The target is a ribosomal protein eL8/eL30/eS12/Gadd45 domain-containing protein from Lactobacillaceae.

Target sequence: MTPEQQLLNLLGLAQRAGQLVTGEPMVLAAIKAGNIRFLWVANDMGASSKKKLTDKASFYHVPVSTAFNVAELSQATGRQRSALGVSNAGFAKKMQTLLDKMK

Starting nanobody, numbered sequentially along the chain: DVQLVESGGGLVQAGGSLRLSCAASGFTIGDSIMYWGRQAPGKGREWVSGIQRGSDEKAYASSVKGRFTISRDNAKNTLYLQMNNLKPEDTALYYCAKAELILRNGIIRPGYDYWGQGTQVTVSS

Folding the sequences together gives this model.
């Protein structure tokens, strides 16, 4: 199984475990509150929303990945998603490890 | 090319005020995440206050919230820290910093920050 497929499977697991924050207003608030360990932003998200989310995450020291588009994030989590805040440190660490393996 | 020069430190009595300045060169402060840190003698560096790039979003350490105000003047490329109701525990070398962000393997992460040399603030009891 490729690191990419392992990441998509892990996103589905994090969704079922209740460890994803979704919806741009909720994600922005959770970043500010210190409750987000890693942020997914779809690479085909509108430029204004992508910048807003990325800037907020960077200010609060939250790593950000744009490795997947809306379709991939939505299929992995079973709902239409363009941004996903990972609230659990264990999931966030594993996701970053898998991203480092992608080439 | 990145240079940060702090000024405005000095000796002040408890309850007093100081305004620190940080003149930046080699980059535009409005396009960067900027912050103030401090280091007391024999202790590690402490993050004090930050300001977001492209906006006026600000954050403060709990120890200074309500007493310190971060601001910037983009026309002068200068960052400020207004320090009110100073306490002896605020005694430290104060420095400004430009936060560095690294894009590696599709991940945007905090990188190595650029630091100024600092300006001394001493608060007498």
């Amino acid at each position: 199984m490729t690191p990419e497929q392992q990441l998509l499977n892990l996103l589905g697991l994090a969704q079922r475990a209740g460890q994803l924050v979704t919806g741009e207003p909720m994600v922005l608030a959770a970043i500010k509150a210190g409750n987000i360990r890693f942020l997914w932003v779809a690479n085909d998200m509108g430029a204004s929303s992508k910048k807003k989310l990325t800037d907020k995450a960077s200010f609060y020291h939250v790593p950000v990945s744009t490795a997947f588009n809306v379709a991939e994030l939505s299929q992995a989590t079973g709902r239409q998603r363009s941004a996903l805040g990972v609230s659990n440190a264990g999931f966030a660490k594993k996701m970053q490890t898998l991203l480092d393996k992608m080439k | 090319d990145v240079q940060l020069v702090e000024s405005g430190g000095g000796l002040v009595q408890a309850g007093g005020s100081l305004r620190l300045s940080c003149a930046a060169s080699g980059f535009t402060i409005g396009d960067s995440i900027m912050y103030w840190g401090r280091q007391a003698p024999g202790k590690g560096r402490e993050w004090v206050s930050g300001i977001q790039r492209g906006s006026d979003e600000k954050a403060y350490a709990s120890s200074v919230k309500g007493r310190f105000t971060i601001s910037r003047d983009n026309a002068k490329n200068t960052l400020y820290l207004q320090m009110n109701n100073l306490k002896p525990e605020d005694t430290a070398l104060y420095y400004c910093a430009k936060a560095e962000l690294i894009l590696r393997n599709g991940i945007i992460r905090p990188g190595y920050d650029y630091w100024g040399q600092g300006t001394q603030v001493t608060v007498s009891s």

Every structure and binding outcome here is a computed prediction, not a measurement.

Is Gly50Met/Gly106Thr beneficial for engaging the target? No, it is predicted to be detrimental. In the starting nanobody, Gly50 in CDR2 grazes target Phe59, and Gly106 in CDR3 skims target Val64, Ser65 and Thr66. The mutant has no reliable binding pose. Either site may lack room for a side chain, but the two mutations cannot be judged separately.

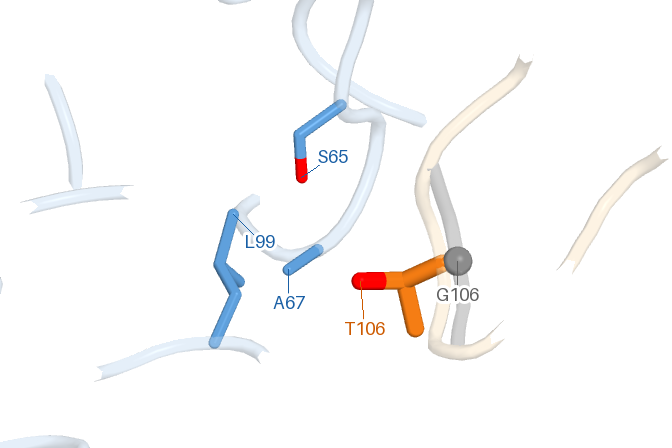
Gly106Thr beside target Ser65, Ala67 and Leu99, with the old residue in gray, the new in orange and the target's in blue. These views use one predicted model apiece and draw its polar contacts as dashes; some don't hold up in repeat predictions, and the text doesn't count them.

Is Glu57Gln likely to gain or lose affinity? It is predicted to lose affinity. Glu57 in CDR2 forms a salt bridge with target Lys56, hydrogen-bonds to target Tyr60 and rests against target Phe59. With glutamine, the binder cannot be placed with confidence. Since glutamine is nearly the same size but neutral, the negative charge probably matters.

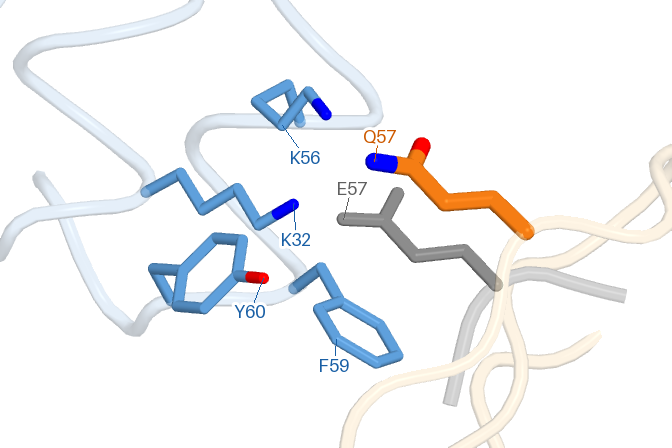
Glu57Gln with target Lys32, Lys56, Phe59 and Tyr60.

Compared with the running best, does Gln52Val improve binding? No, predicted binding declines. Gln52 in CDR2 lies against target Asp55 and Phe59 and hydrogen-bonds to the backbone of that aspartate. Valine's side chain cannot make such a bond, and its branched shape may fit poorly, though the mutant's pose is too uncertain to tell.

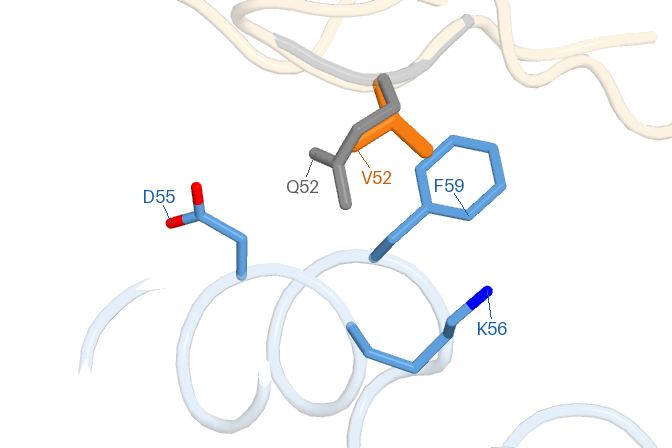
Gln52Val, laid onto the earlier design's pose, with target Asp55, Lys56 and Phe59.

Would Arg53Asn bind less well than the running best? Yes, it is expected to bind less well. Arg53 in CDR2 makes a salt bridge with target Asp55, which the shorter, uncharged asparagine cannot reproduce. That loss may be why no convincing complex emerges.

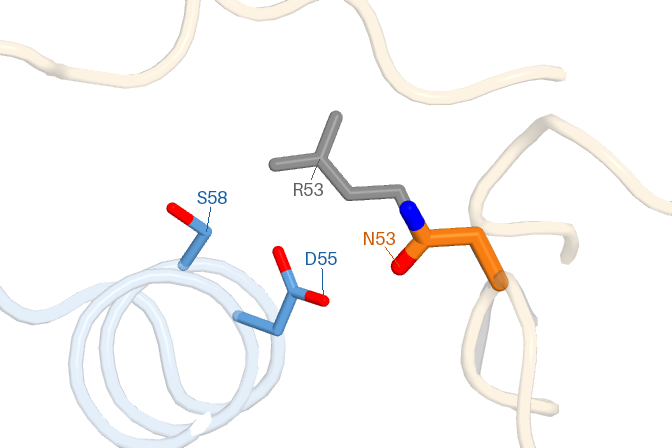
Arg53Asn near target Asp55 and Ser58.

How does Gln52Asn fare against the target? It fares better in the prediction and becomes the running best. Asparagine keeps the hydrogen bond to the backbone of target Asp55 and the contact with target Phe59, while giving up the packing on Asp55. Elsewhere, binder Asn105 gains a hydrogen bond to target Asp100. Unlike valine, asparagine preserves the amide, and its shorter chain may be easier to hold in place.

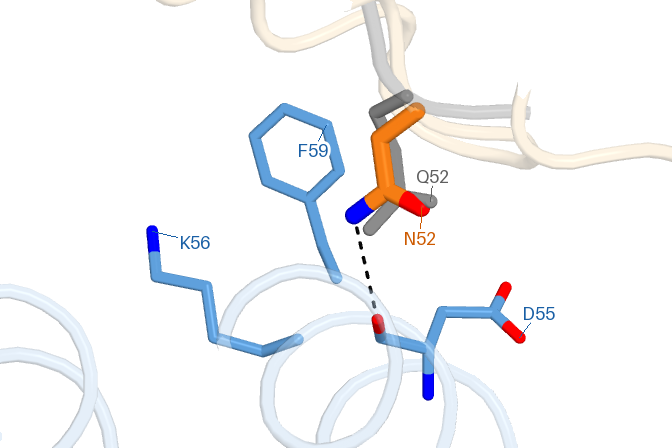
Gln52Asn with target Asp55, Lys56 and Phe59.

Can Ala59Met be regarded as beneficial? No, it is computed to be detrimental. The binder's Ala59, in CDR2, sets its methyl group against the target's Phe59. With methionine there is no trustworthy pose, which suggests that the longer side chain crowds an already close fit.

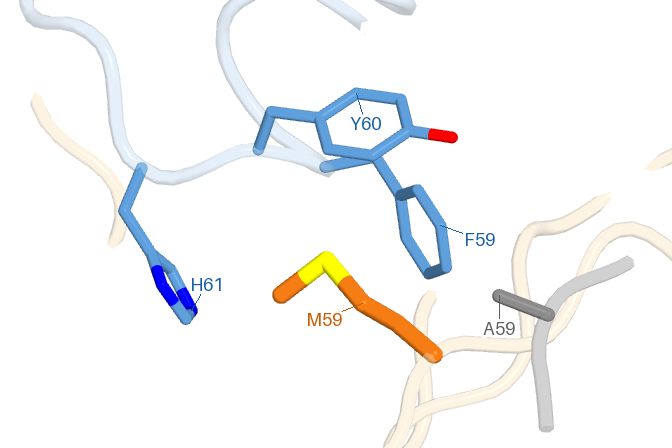
Ala59Met beside target Phe59, Tyr60 and His61.

Should we expect Gly50Val to gain or lose affinity? It is predicted to lose a great deal. Binder Gly50 only brushes target Phe59, yet replacing it alone leaves the binding mode unresolved. Glycine's lack of a side chain may be what lets the target's ring settle against the nanobody.

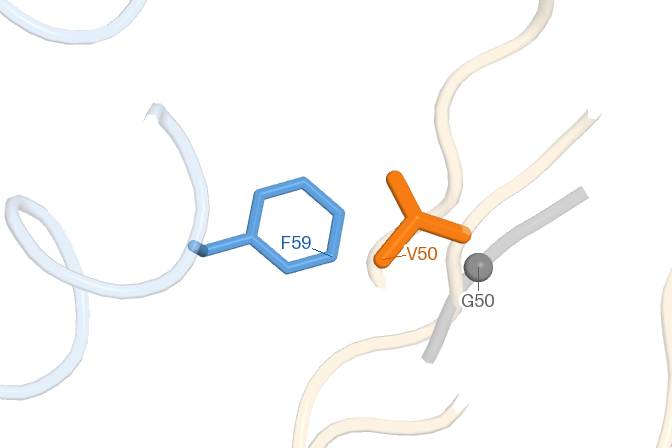
Gly50Val next to target Phe59.

Does Gly50Tyr improve on the running best? No, modelled binding declines sharply. A large aromatic side chain replaces the glycine at the edge of target Phe59, and again no dependable pose results. Aromatic rings can stack favorably, but this spot appears to have no space for a second one.

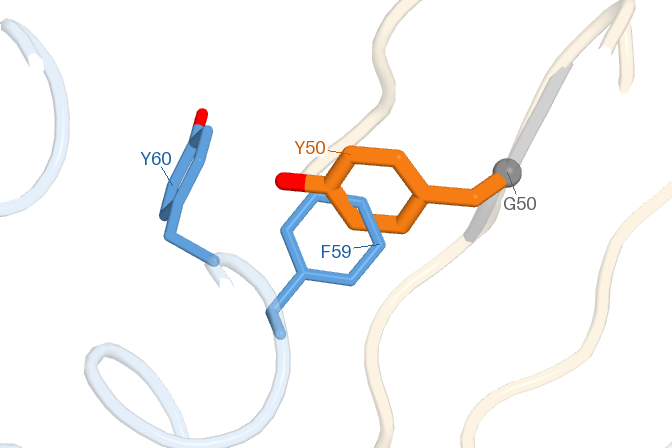
Gly50Tyr, overlaid on the earlier design's pose, with target Phe59.

Would Ile33Phe bind less well than the running best? No, it is predicted to bind better, and it is carried forward. In CDR1, isoleucine contacts target Ser58 and Phe59, whereas phenylalanine contacts target Asp55 and Phe59. Binder Gly106 gains a backbone hydrogen bond to target Ser65, and binder Ile108 now packs against target Val64. In exchange, binder Asn52 loses its hydrogen bond and binder Pro110 leaves target His61. The broad ring may cover the target helix better and reseat the loops.

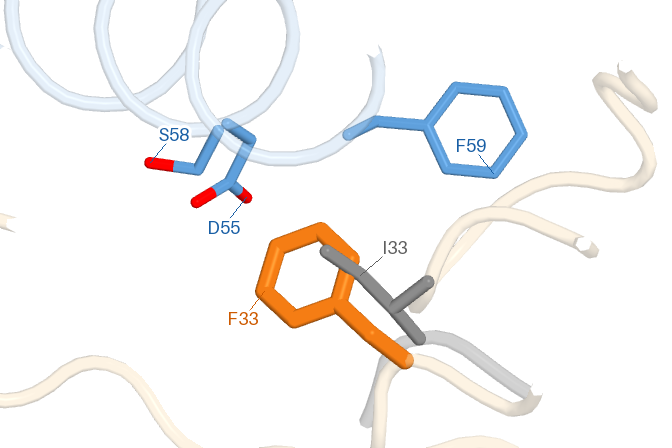
Ile33Phe with target Asp55, Ser58 and Phe59.

How does Arg53Asn fare now that the binder carries Asn52 and Phe33? It is predicted to fare far worse. Arginine packs against target Asp55 and forms a salt bridge with it, despite the nearby positive charge of target Lys51. Asparagine scarcely reaches either. Binder Asn105 also loses contact with target Asp100, and binder Gly106 loses its bond to target Ser65, so the salt bridge may help steady the wider interface.

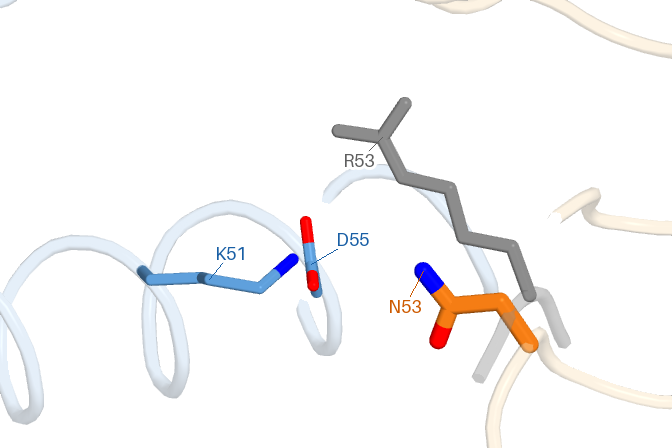
Arg53Asn with target Lys51 and Asp55.

Is Gly50Val beneficial in this newer background? No, it is computed to be strongly detrimental. This time valine does pack against target Phe59, which glycine hardly touches, but binder Glu57 loses its packing on target Lys56. The added bulk plausibly wedges the surfaces apart, so an extra contact need not be a gain.

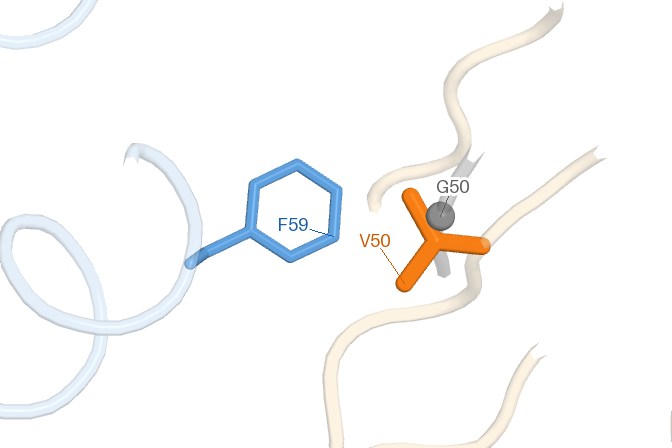
Gly50Val beside target Phe59.

Is Lys58Tyr/Asn105Lys likely to gain or lose affinity? It is expected to lose affinity. At CDR2 position 58, lysine and tyrosine alike only skim target Phe59 and Tyr60. In CDR3, Lys105 keeps asparagine's contact with target Asp100 but brings a positive charge close to target Lys103, while binder Ile107 comes away from target Phe38. Repulsion is a reasonable suspect, although neither mutation is tested alone.

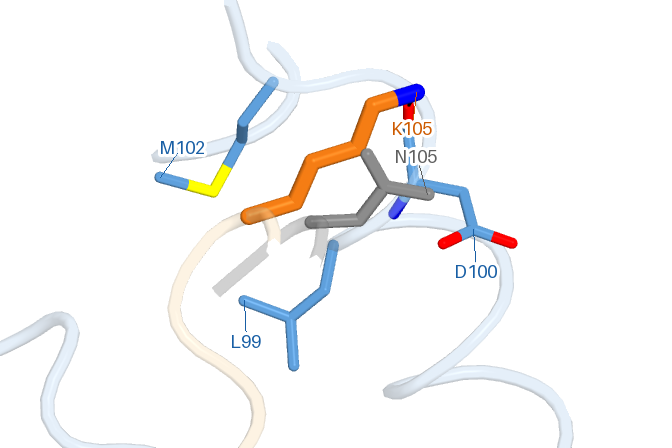
Asn105Lys near target Leu99, Asp100 and Met102.

Compared with the running best, does Pro110Leu improve binding? Yes, predicted binding improves, and the mutation is kept. Both residues at this CDR3 position rest on target Ser58. The new contact appears in CDR1, where Tyr35 now meets target Phe59. Releasing proline's backbone constraint, or adding leucine's nonpolar bulk, may allow a closer fit around the helix.

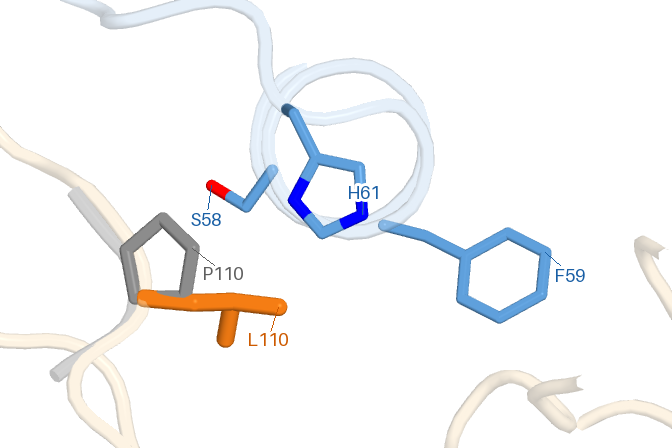
Pro110Leu with target Ser58, Phe59 and His61.

Would Gly30Tyr bind less well than the running best? No, it is modelled to bind better and takes its place. Neither residue at this CDR1 position makes a lasting contact with the target. Over in CDR3, Asn105 gains a hydrogen bond to target Asp100 and packing against target Lys103. The effect seems indirect, and the contacts do not show how it arises.

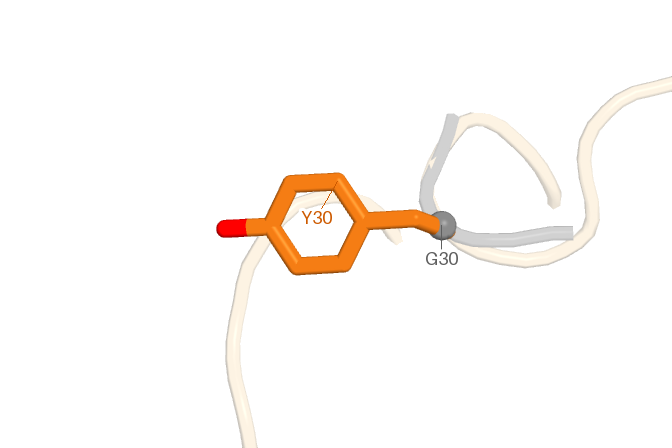
Gly30Tyr, with no target residue close enough to draw.

How does Ile51Leu fare against the target? It fares about equally in the prediction, so the running best keeps Ile51. These similarly sized hydrophobic residues both make only glancing contact with target Phe59 from CDR2, which probably leaves the target facing much the same surface.

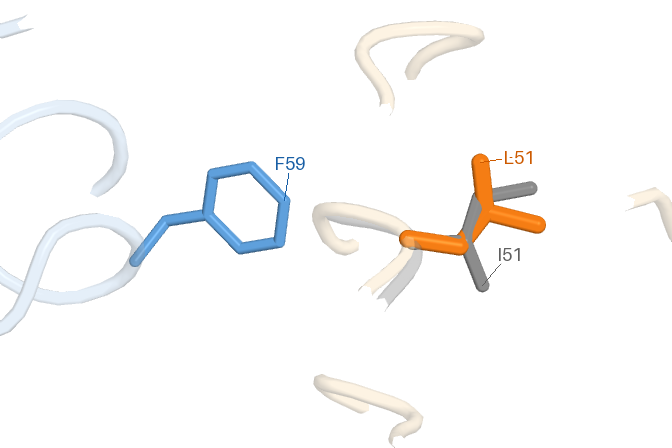
Ile51Leu near target Phe59.

Can Tyr112Leu be regarded as beneficial? No, it is predicted to be inconsequential and is not kept. Tyr112 in CDR3 lightly touches target His61, while leucine has no persistent contact. Binder Asn105 also stops packing against target Lys103, suggesting that neither contact contributes much here.

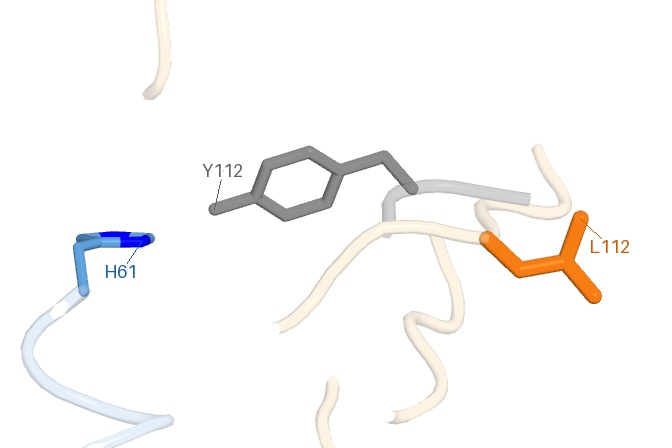
Tyr112Leu near target His61.

Should we expect Arg53Asp to gain or lose affinity? A large loss is predicted. Reversing the binder's charge trades the salt bridge with target Asp55 for one with target Lys51, removes the packing on Asp55 and puts two negative groups side by side. Together with the asparagine mutants, this points to target Asp55 as the partner that matters, best met by a long, positive side chain.

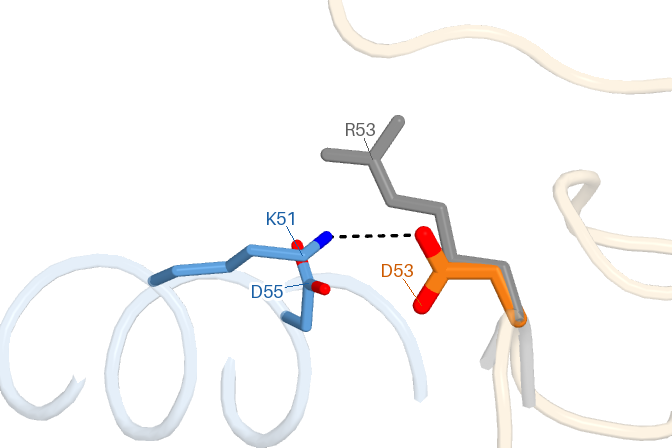
Arg53Asp with target Lys51 and Asp55.

Does Glu100Arg/Gly111Glu improve on the running best? Yes, computed binding improves, and both mutations are kept. Neither CDR3 position holds a steady target contact before or after. However, binder Tyr35 gains a hydrogen bond to the backbone of target Phe59 and packing on target His61, and binder Ala59 reaches target Tyr60. Binder Asn105 loses its hydrogen bond to target Asp100 and its contact with target Lys103, and binder Ile107 leaves target Pro63. The rearranged charges may reshape CDR3, but neither mutation can be credited alone.

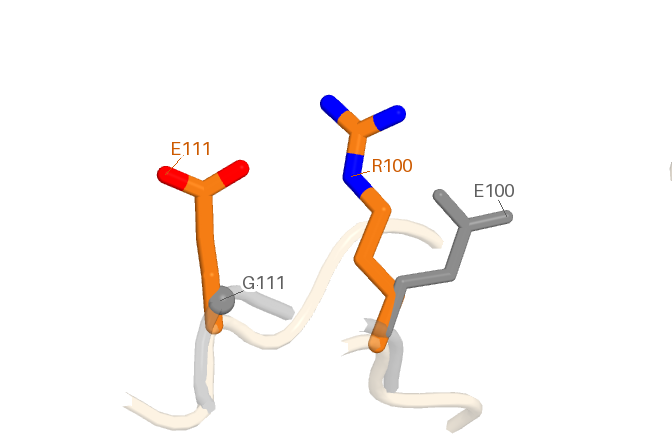
Glu100Arg/Gly111Glu, with no target residue near enough to show.

The best design overall carries Gly30Tyr/Ile33Phe/Gln52Asn/Glu100Arg/Pro110Leu/Gly111Glu and is predicted to bind far better than the start, with a confidently modelled interface.

Its sequence: DVQLVESGGGLVQAGGSLRLSCAASGFTIYDSFMYWGRQAPGKGREWVSGINRGSDEKAYASSVKGRFTISRDNAKNTLYLQMNNLKPEDTALYYCAKARLILRNGIIRLEYDYWGQGTQVTVSS

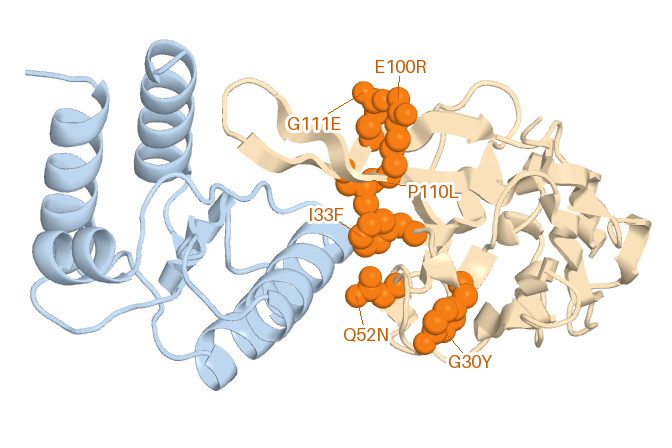
The final complex, with the target in pale blue, the binder in pale orange and the side chains that differ from the start as orange spheres.

The predictions favor a binder that closely surrounds the target's helical Phe59. On the binder, that means aromatic rings at Phe33 and Tyr35, a short amide at Asn52, and small residues at Gly50 and Ala59. Alongside them, binder Leu101 and Leu110 lie against target Ser58. Complementary charges flank this patch, with binder Arg53 meeting target Asp55 and binder Glu57 meeting target Lys56 while hydrogen-bonding to target Tyr60.

CDR3 extends the modelled interface through backbone hydrogen bonds from Gly106 to target Ser65 and from Ile108 to target Val64, while binder Ile107 supplies hydrophobic packing against target Phe38 and Leu99. Away from direct contact, the predictions also favor binder Tyr30 and the Arg100 and Glu111 pair. They argue against adding bulk at binder positions 50 and 59, placing valine at 52, neutralizing 53 or 57, and reversing the charge at 53. More tentatively, they favor keeping positive charge away from target Lys103.